# Reading an antibody interface with a cyclase

The target is a cyclase from Alphaproteobacteria.

Target sequence: MASLIIHHKVRDYAAWRSGYDAHESSRVGAGITNGRVYCNVEDPDDIVIVANVSDQAKARDWMAGDDLKAAMQKAGVLGAPTIHLIG

Starting antibody Fv, numbered sequentially along each chain: VH: QVQLVQSGAEVKKPGSSVKVSCKASGGTYDDFLASWVRQAPGQGLEYLGWILEDSDFTKYNEKFKGRVTITADKSTSTAYMELSSLRSEDTAVYYCAREYIDPKKPDIKEQYWGQGTMVTVSS VL: DVVMTQSPLSLPVTLGQPASISCRSSQSHVKDNVPIFPYWFQQRPGQSPRRLIYKNSNRDSGVPDRFSGSGSGTDFTLKISRVEAEDVGVYYCMQGTADPKTFGQGTKLEIK

Structure prediction before any mutation:
């Protein structure tokens, strides 16, 4: 069982959360489940997501895909996210 | 410096609609979060909703769901709020507030407010 | 909805003295234990609101350092270290973590 860690800042947490929750079917389709959202204790717009990965090849394709890129832009993600797939 | 100018005061009859505009000028900026807030005479502030201008993603206060529509026109740097089925309790000053966040310095936020638009719903 | 309750509602202060405004939220967290973070606004007589503090303790650009925000959980405070004549107005807290965003009732600050 691998894990996925995503770190990025957002324009507004509430706006981002709506978009993040709406994108769940895309994550599940890539074998990414049990998403846990953390905010920096000093900045609710500084977001870390930790999730379970059941299929590393699908997760890699998902991380590189245009669908994720578009979804992050729509949700107000700032700059390029840091994404780690770890064992 | 960014300046937000809202459309002029309006007097409306119950049951009609009003559309308030909020134009940004005085700088180069994109991807504002535009928020709408109202203040009835002698009362506090009440949040209506917001739009992410780049994506047109919106969120409304459920109290106003179905009556409030928030839109944006990026080509004119203008945000809009339309309130339908007006009632006397909708008499208020309507404010827009817009945020700019530098992607390279996301911890520094600047917020700008329009001058307010008085909407009077006469009985 | 998250309710923000301000205290006091009326605050007469002597020039040069400190002022403190309290804001209490009806809950401390939202989904996934994301904390409530307050924002503070000033509305001078006859003017539009102006944000002073975002995300609990960060001053907006151009806000004097005599304004500071603090707190955690459900209890938050705006402090003015030395009140000046230009500080007259109504102060609002707001939470922006949960939808809808909600304001407190306002605290009217006056010079006595």
């Amino acid at each position: 069982m691998a894990s996925l860690i995503i770190h990025h800042k957002v324009r507004d947490y509430a706006a981002w959360r709506s978009g993040y929750d709406a994108h769940e079917s895309s994550r599940v389709g890539a074998g990414i489940t049990n998403g846990r959202v953390y905010c920096n204790v000093e900045d609710p717009d500084d977001i870390v997501i930790v999730a379970n990965v059941s299929d590393q090849a699908k997760a890699r394709d998902w991380m590189a895909g245009d669908d994720l890129k578009a979804a992050m832009q729509k949700a107000g993600v700032l700059g390029a996210p840091t994404i780690h797939l770890i064992g | 410096q960014v300046q937000l100018v809202q459309s002029g005061a309006e007097v409306k009859k119950p049951g009609s609609s009003v559309k308030v505009s909020c134009k940004a000028s005085g700088g180069t900026y994109d991807d504002f979060l535009a928020s709408w807030v109202r203040q009835a005479p002698g009362q506090g502030l009440e949040y209506l909703g917001w739009i992410l201008e780049d994506s047109d993603f919106t969120k409304y206060n459920e109290k106003f769901k179905g009556r409030v529509t928030i839109t944006a026109d990026k080509s004119t740097s203008t945000a809009y709020m339309e309130l339908s089925s007006l009632r006397s309790e909708d008499t208020a000053v309507y404010y827009c507030a817009r945020e700019y966040i530098d992607p390279k310095k996301p911890d520094i936020k600047e917020q700008y407010w329009g001058q307010g638009t008085m909407v009077t719903v006469s009985s | 909805d998250v309710v923000m309750t301000q205290s006091p509602l009326s605050l007469p202060v002597t020039l040069g003295q400190p002022a403190s405004i309290s804001c209490r939220s009806s809950q401390s967290h939202v989904k996934d234990n994301v904390p409530i973070f307050p924002y503070w606004f000033q509305q001078r007589p006859g003017q539009s609101p102006r944000r002073l503090i975002y995300k609990n303790s960060n001053r907006d650009s151009g806000v004097p350092d005599r304004f500071s925000g603090s707190g955690s959980g459900t209890d938050f405070t705006l402090k003015i270290s030395r009140v000046e004549a230009e500080d007259v107005g109504v102060y609002y807290c707001m939470q922006g973590t949960a939808d809808p965003k909600t304001f407190g009732q306002g605290t009217k600050l006056e010079i006595k």

Every structure and outcome here comes from prediction rather than measurement.

## The VH and VL loops around the site

Step 1. VH D31 lies against target R11 and makes a backbone hydrogen bond to it, while VH S55 bonds to the backbone of target K74. Is VH D31Q/S55D harmful or helpful to the complex?

Result: Predicted to be harmful, so the starting design remains our template, the best so far. No reliable pose emerges. Aspartate may be a poor partner for the K74 backbone, but either replacement could be responsible.

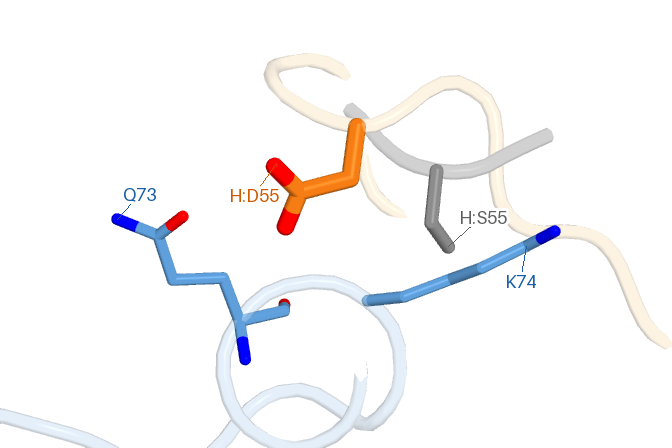
VH S55D beside Q73 and K74, with the old side chain gray, the new one orange and target residues blue. The close-ups each come from a single predicted structure, whose polar contacts are dashed; a bond that most other predictions lack is treated as absent in the text.

Step 2. VH L33 grazes target R11 and D12. VL K31 forms a salt bridge with target D21 while resting against the like-charged R17. Will VH L33W with VL K31Y bind worse?

Result: Yes, far worse in the prediction, with no dependable structure. Losing the salt bridge and fitting in two bulky rings are both plausible costs.

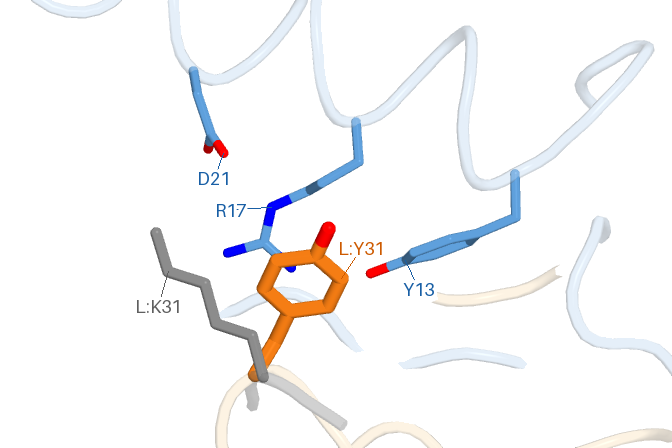
VL K31Y with target Y13, R17 and D21.

Step 3. VH P106 brushes target L78, and VL F37 covers target V41, E42 and P44. What is VH P106L with VL F37S likely to do to binding?

Result: Likely diminish it. The new contacts are uncertain, but a small polar serine may fail to replace the ring's nonpolar surface.

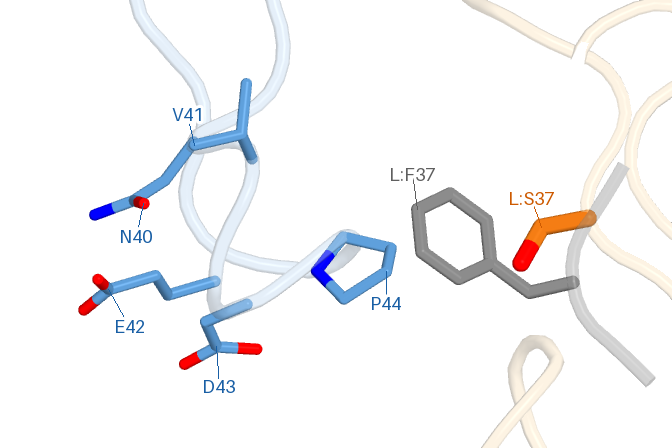
VL F37S beside the target loop from N40 to P44.

Step 4. VH K109 hydrogen-bonds to the backbone of target R11 and pairs with D45, while VH P106 just reaches L78. What happens to binding in VH P106G/K109R?

Result: It likely stays put, and the template stands. Arginine keeps both of lysine's interactions, glycine makes no lasting contact, and VH I101 loses its packing against R11. The preserved charge may explain the tolerance.

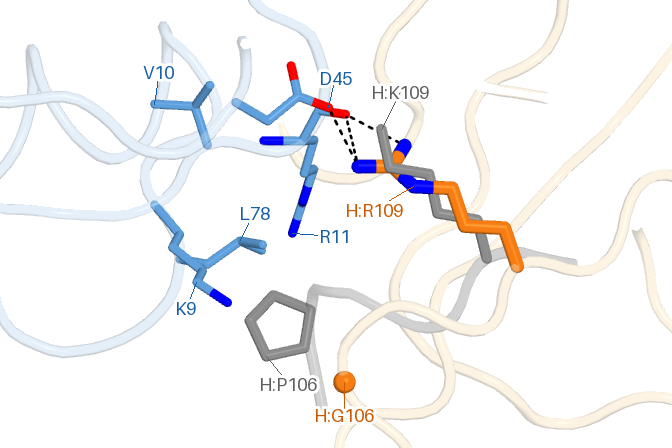
VH P106G/K109R with target K9, V10, R11, D45 and L78.

Step 5. VH F57 rests on target S18, and VL V34 sits against target Y13 and C39. How would you characterise binding after VH F57Y with VL V34L?

Result: Impaired predicted binding. The antibody cannot be placed with confidence, so the contacts do not explain why these modest enlargements hurt.

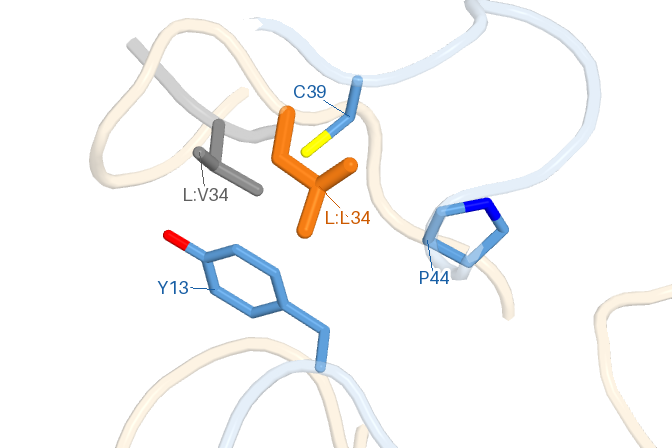
VL V34L with target Y13, C39 and P44.

Step 6. VL D32 forms a salt bridge with target R17, and VL F37 lies across V41, E42 and P44. Is VL D32E/F37V harmful or helpful?

Result: Neither; roughly neutral as modelled, so neither replacement is kept. Glutamate retains the bridge, and valine holds only P44. The pose shifts: VH F32 and W50 gain packing, while VH D31 and S55 lose their hydrogen bonds. These changes may cancel.

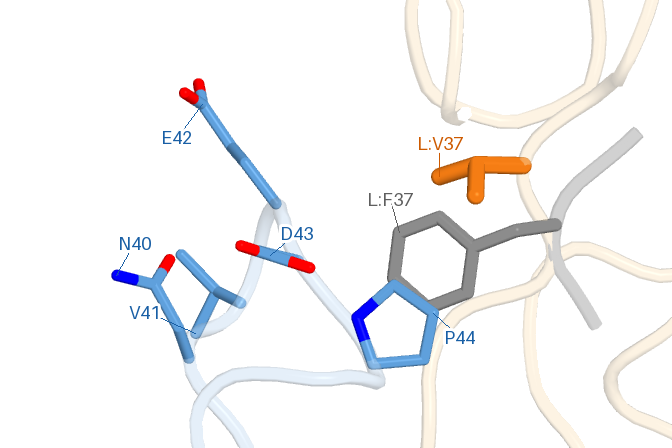
VL F37V beside target residues N40 to P44.

Step 7. VH D107 pairs with target K9 near the like-charged D43, much as VL K31 pairs with D21 near R17. Will VH D107H with VL K31W bind worse?

Result: Yes, much worse by computation, and without a trustworthy pose. Giving up both salt bridges probably outweighs any relief from repulsion, and tryptophan may also crowd the site.

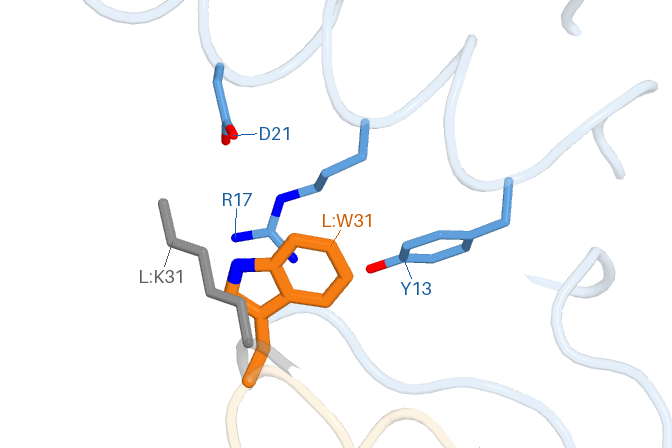
VL K31W with target Y13, R17 and D21.

## CDR-H3 and its surroundings

Step 8. VH E99 has no persistent target contact, and VH P106 only skims target L78. What is VH E99D/P106Q likely to do to binding?

Result: Likely nothing, and the template is unchanged. Aspartate still makes no lasting contact and glutamine still skims L78. Despite some new contacts elsewhere, both positions seem peripheral here.

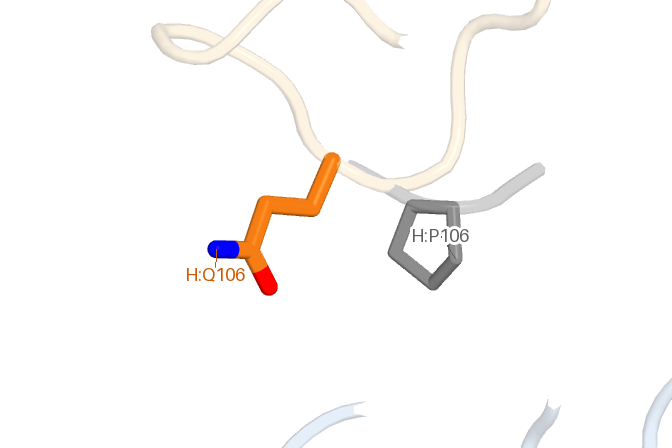
VH P106Q, with the old binder laid onto the new pose and no target residue near enough to draw.

Step 9. VH I101 packs against target R11 and L78, while VH K109 engages the R11 backbone and D45. What happens to binding in VH I101V/K109R?

Result: It likely goes up sharply, and this becomes the template. Valine keeps the packing and adds a backbone hydrogen bond to R11. Arginine retains D45 and bonds to the backbones of both V10 and R11. VH L52, F57 and P103 also gain packing.

Arginine offers more hydrogen-bond donors than lysine, yet brought no net gain alongside VH P106G. Perhaps the shorter valine lets the loop settle where those donors are useful, though neither replacement is tested alone.

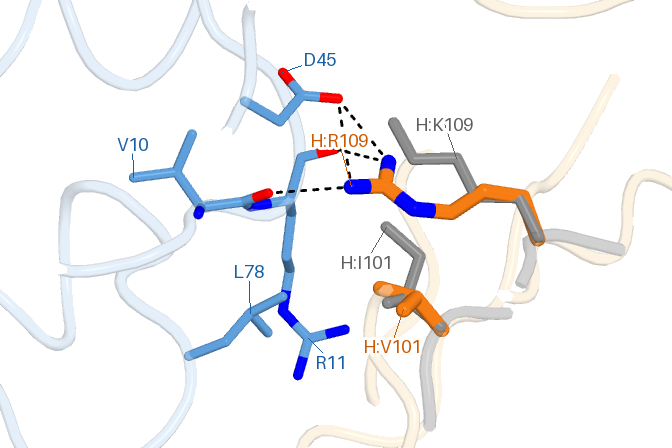
VH I101V/K109R with target V10, R11, D45 and L78.

Step 10. VH R109 now holds target V10, R11 and D45, and VL V34 meets Y13 and C39. How would you characterise binding after VH R109H with VL V34M?

Result: Greatly impaired predicted binding. Histidine only brushes R11 and D45, whereas methionine keeps valine's contacts and adds P44. Suspicion falls on histidine, which is shorter than arginine and mostly uncharged.

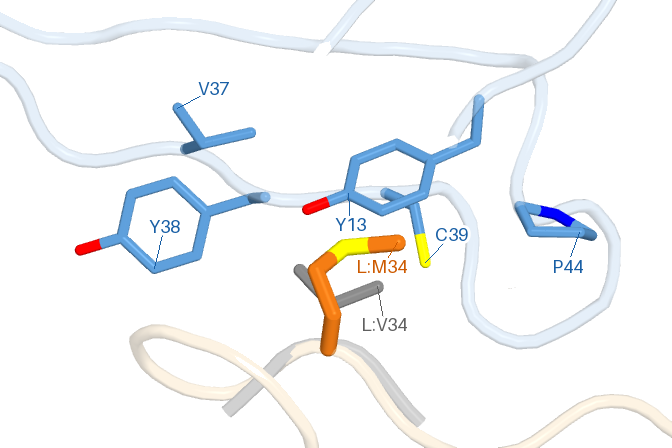
VL V34M with target Y13, V37, Y38, C39 and P44.

Step 11. VH K59 lightly touches target S18, and VH V101 lies against R11 and L78. Is VH K59P/V101A harmful or helpful?

Result: Predicted to be very harmful. Both positions keep their contacts, but VH F57 loses target S18 and K74, and VH P103 loses L78. Proline may distort CDR-H2, or alanine may be too small to support CDR-H3.

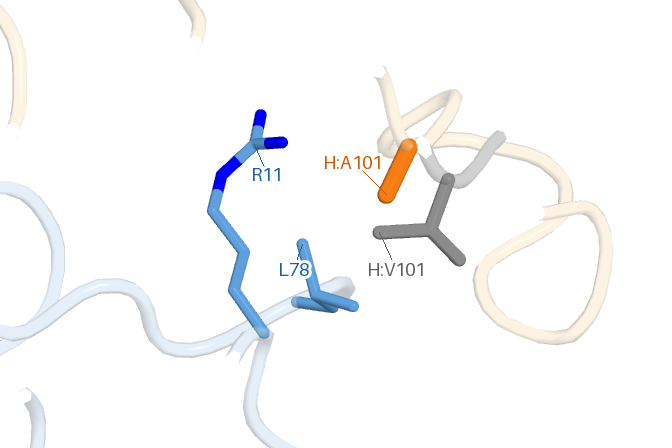
VH V101A with target R11 and L78.

## CDR-H2 and the helix at A15

Step 12. VH W50 rests on target A15, while VL F37 spans target V41 through P44. Will VH W50Y with VL F37I bind worse?

Result: No, it is predicted to bind better, and both replacements enter the template. Tyrosine keeps the A15 packing and adds hydrogen bonds to target D12 and the A15 backbone. Isoleucine holds only P44, and packing elsewhere is redistributed, with VH P106 settling onto L78. The tyrosine hydroxyl is a plausible source of the gain, although its effect is not isolated.

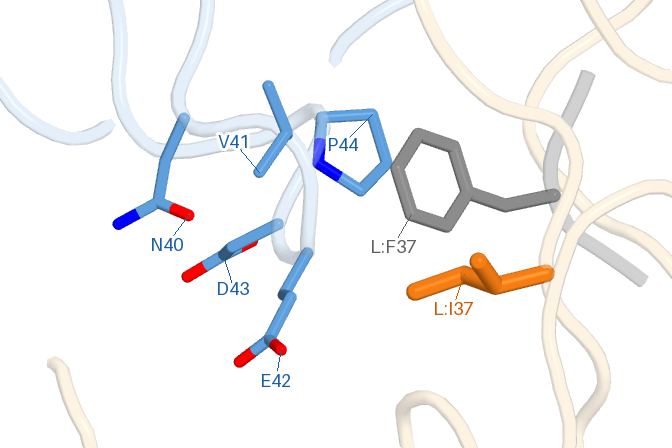
VL F37I beside the target loop from N40 to P44.

Step 13. VH L52 contacts target A15, and VH P106 now lies against K9 and L78. What is VH L52G/P106G likely to do to binding?

Result: Likely diminish it severely. Neither glycine maintains contact, and hydrogen bonds vanish from VH Y50, S55 and R109 to target D12, K74 and V10, respectively. Lost packing and looser loops may be the cause. VH P106G was tolerated in step 4, which points toward VH L52G, but the proline had less contact to lose then.

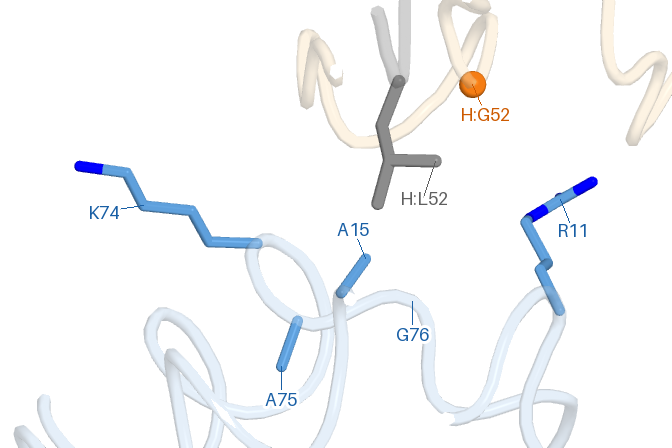
VH L52G with target R11, A15, K74, A75 and G76.

## Charged contacts on both chains

Step 14. VH R109 bonds to the target backbone at V10 and R11 and pairs with D45, while VL K101 pairs with D12. What happens to binding with VH R109H and VL K101N?

Result: It likely goes down steeply. Neither new residue keeps a stable contact. Some fresh packing in CDR-H2 apparently cannot compensate for taking positive partners away from both aspartates.

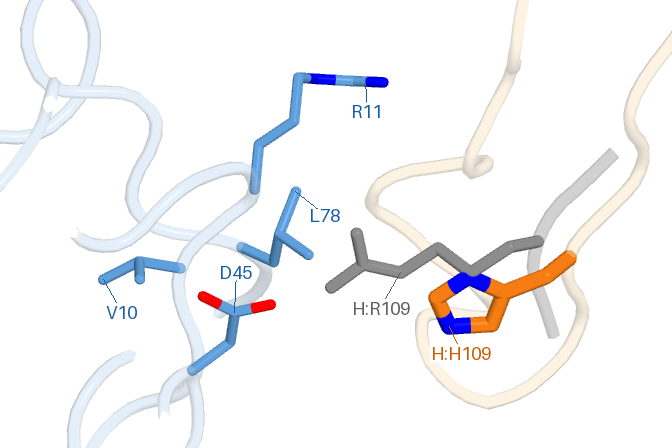
VH R109H with target V10, R11, D45 and L78.

Step 15. VH P103 grazes target L78 and G79. VL D32 pairs with target R17 and touches V37. How would you characterise binding after VH P103S with VL D32V?

Result: Greatly impaired predicted binding. Serine gains a backbone-to-backbone hydrogen bond with G79, as does VL N33 with target C39. However, valine makes no lasting contact, and VH R109 loses its bonds to V10 and R11. Removing the salt bridge, releasing proline's restraint on CDR-H3, or both may outweigh the gains.

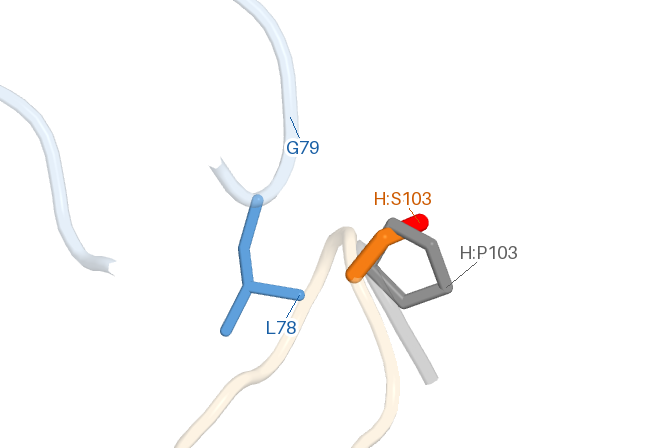
VH P103S with target L78 and G79.

## The interface as a whole

The best design comes from step 12 and carries VH W50Y/I101V/K109R with VL F37I. Its interface is confidently modelled, and its predicted binding is far better than that of the starting design.

Final sequence: VH: QVQLVQSGAEVKKPGSSVKVSCKASGGTYDDFLASWVRQAPGQGLEYLGYILEDSDFTKYNEKFKGRVTITADKSTSTAYMELSSLRSEDTAVYYCAREYVDPKKPDIREQYWGQGTMVTVSS VL: DVVMTQSPLSLPVTLGQPASISCRSSQSHVKDNVPIIPYWFQQRPGQSPRRLIYKNSNRDSGVPDRFSGSGSGTDFTLKISRVEAEDVGVYYCMQGTADPKTFGQGTKLEIK

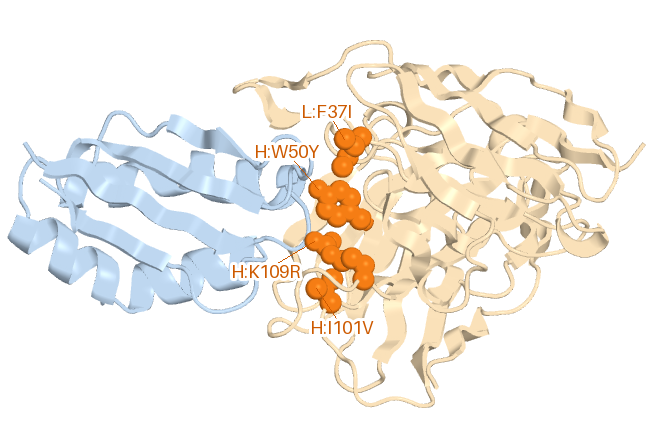
The final complex, with the target pale blue, the binder pale orange and side chains that differ from the start as orange spheres.

So what does this target want? Because replacements come in pairs, preferences at single positions remain inferences. In CDR-H3, the predictions favor valine at VH 101 against target L78, together with arginine at VH 109 reaching D45 and the V10 and R11 backbone. At the target's A15 helix, they favor tyrosine at VH 50, which both packs and hydrogen-bonds, with leucine beside it at VH 52.

They also favor keeping complementary charges: VH D107 for target K9, VL D32 for R17, VL K55 for D43 and D45, and VL K101 for D12. VL 37 appears to need a nonpolar side chain against P44, though not necessarily a ring.

The predictions disfavor variants with histidine at VH 109, aromatics at VL 31, larger side chains at VL 34, or packing residues cut down to glycine or alanine at VH 52 and 101.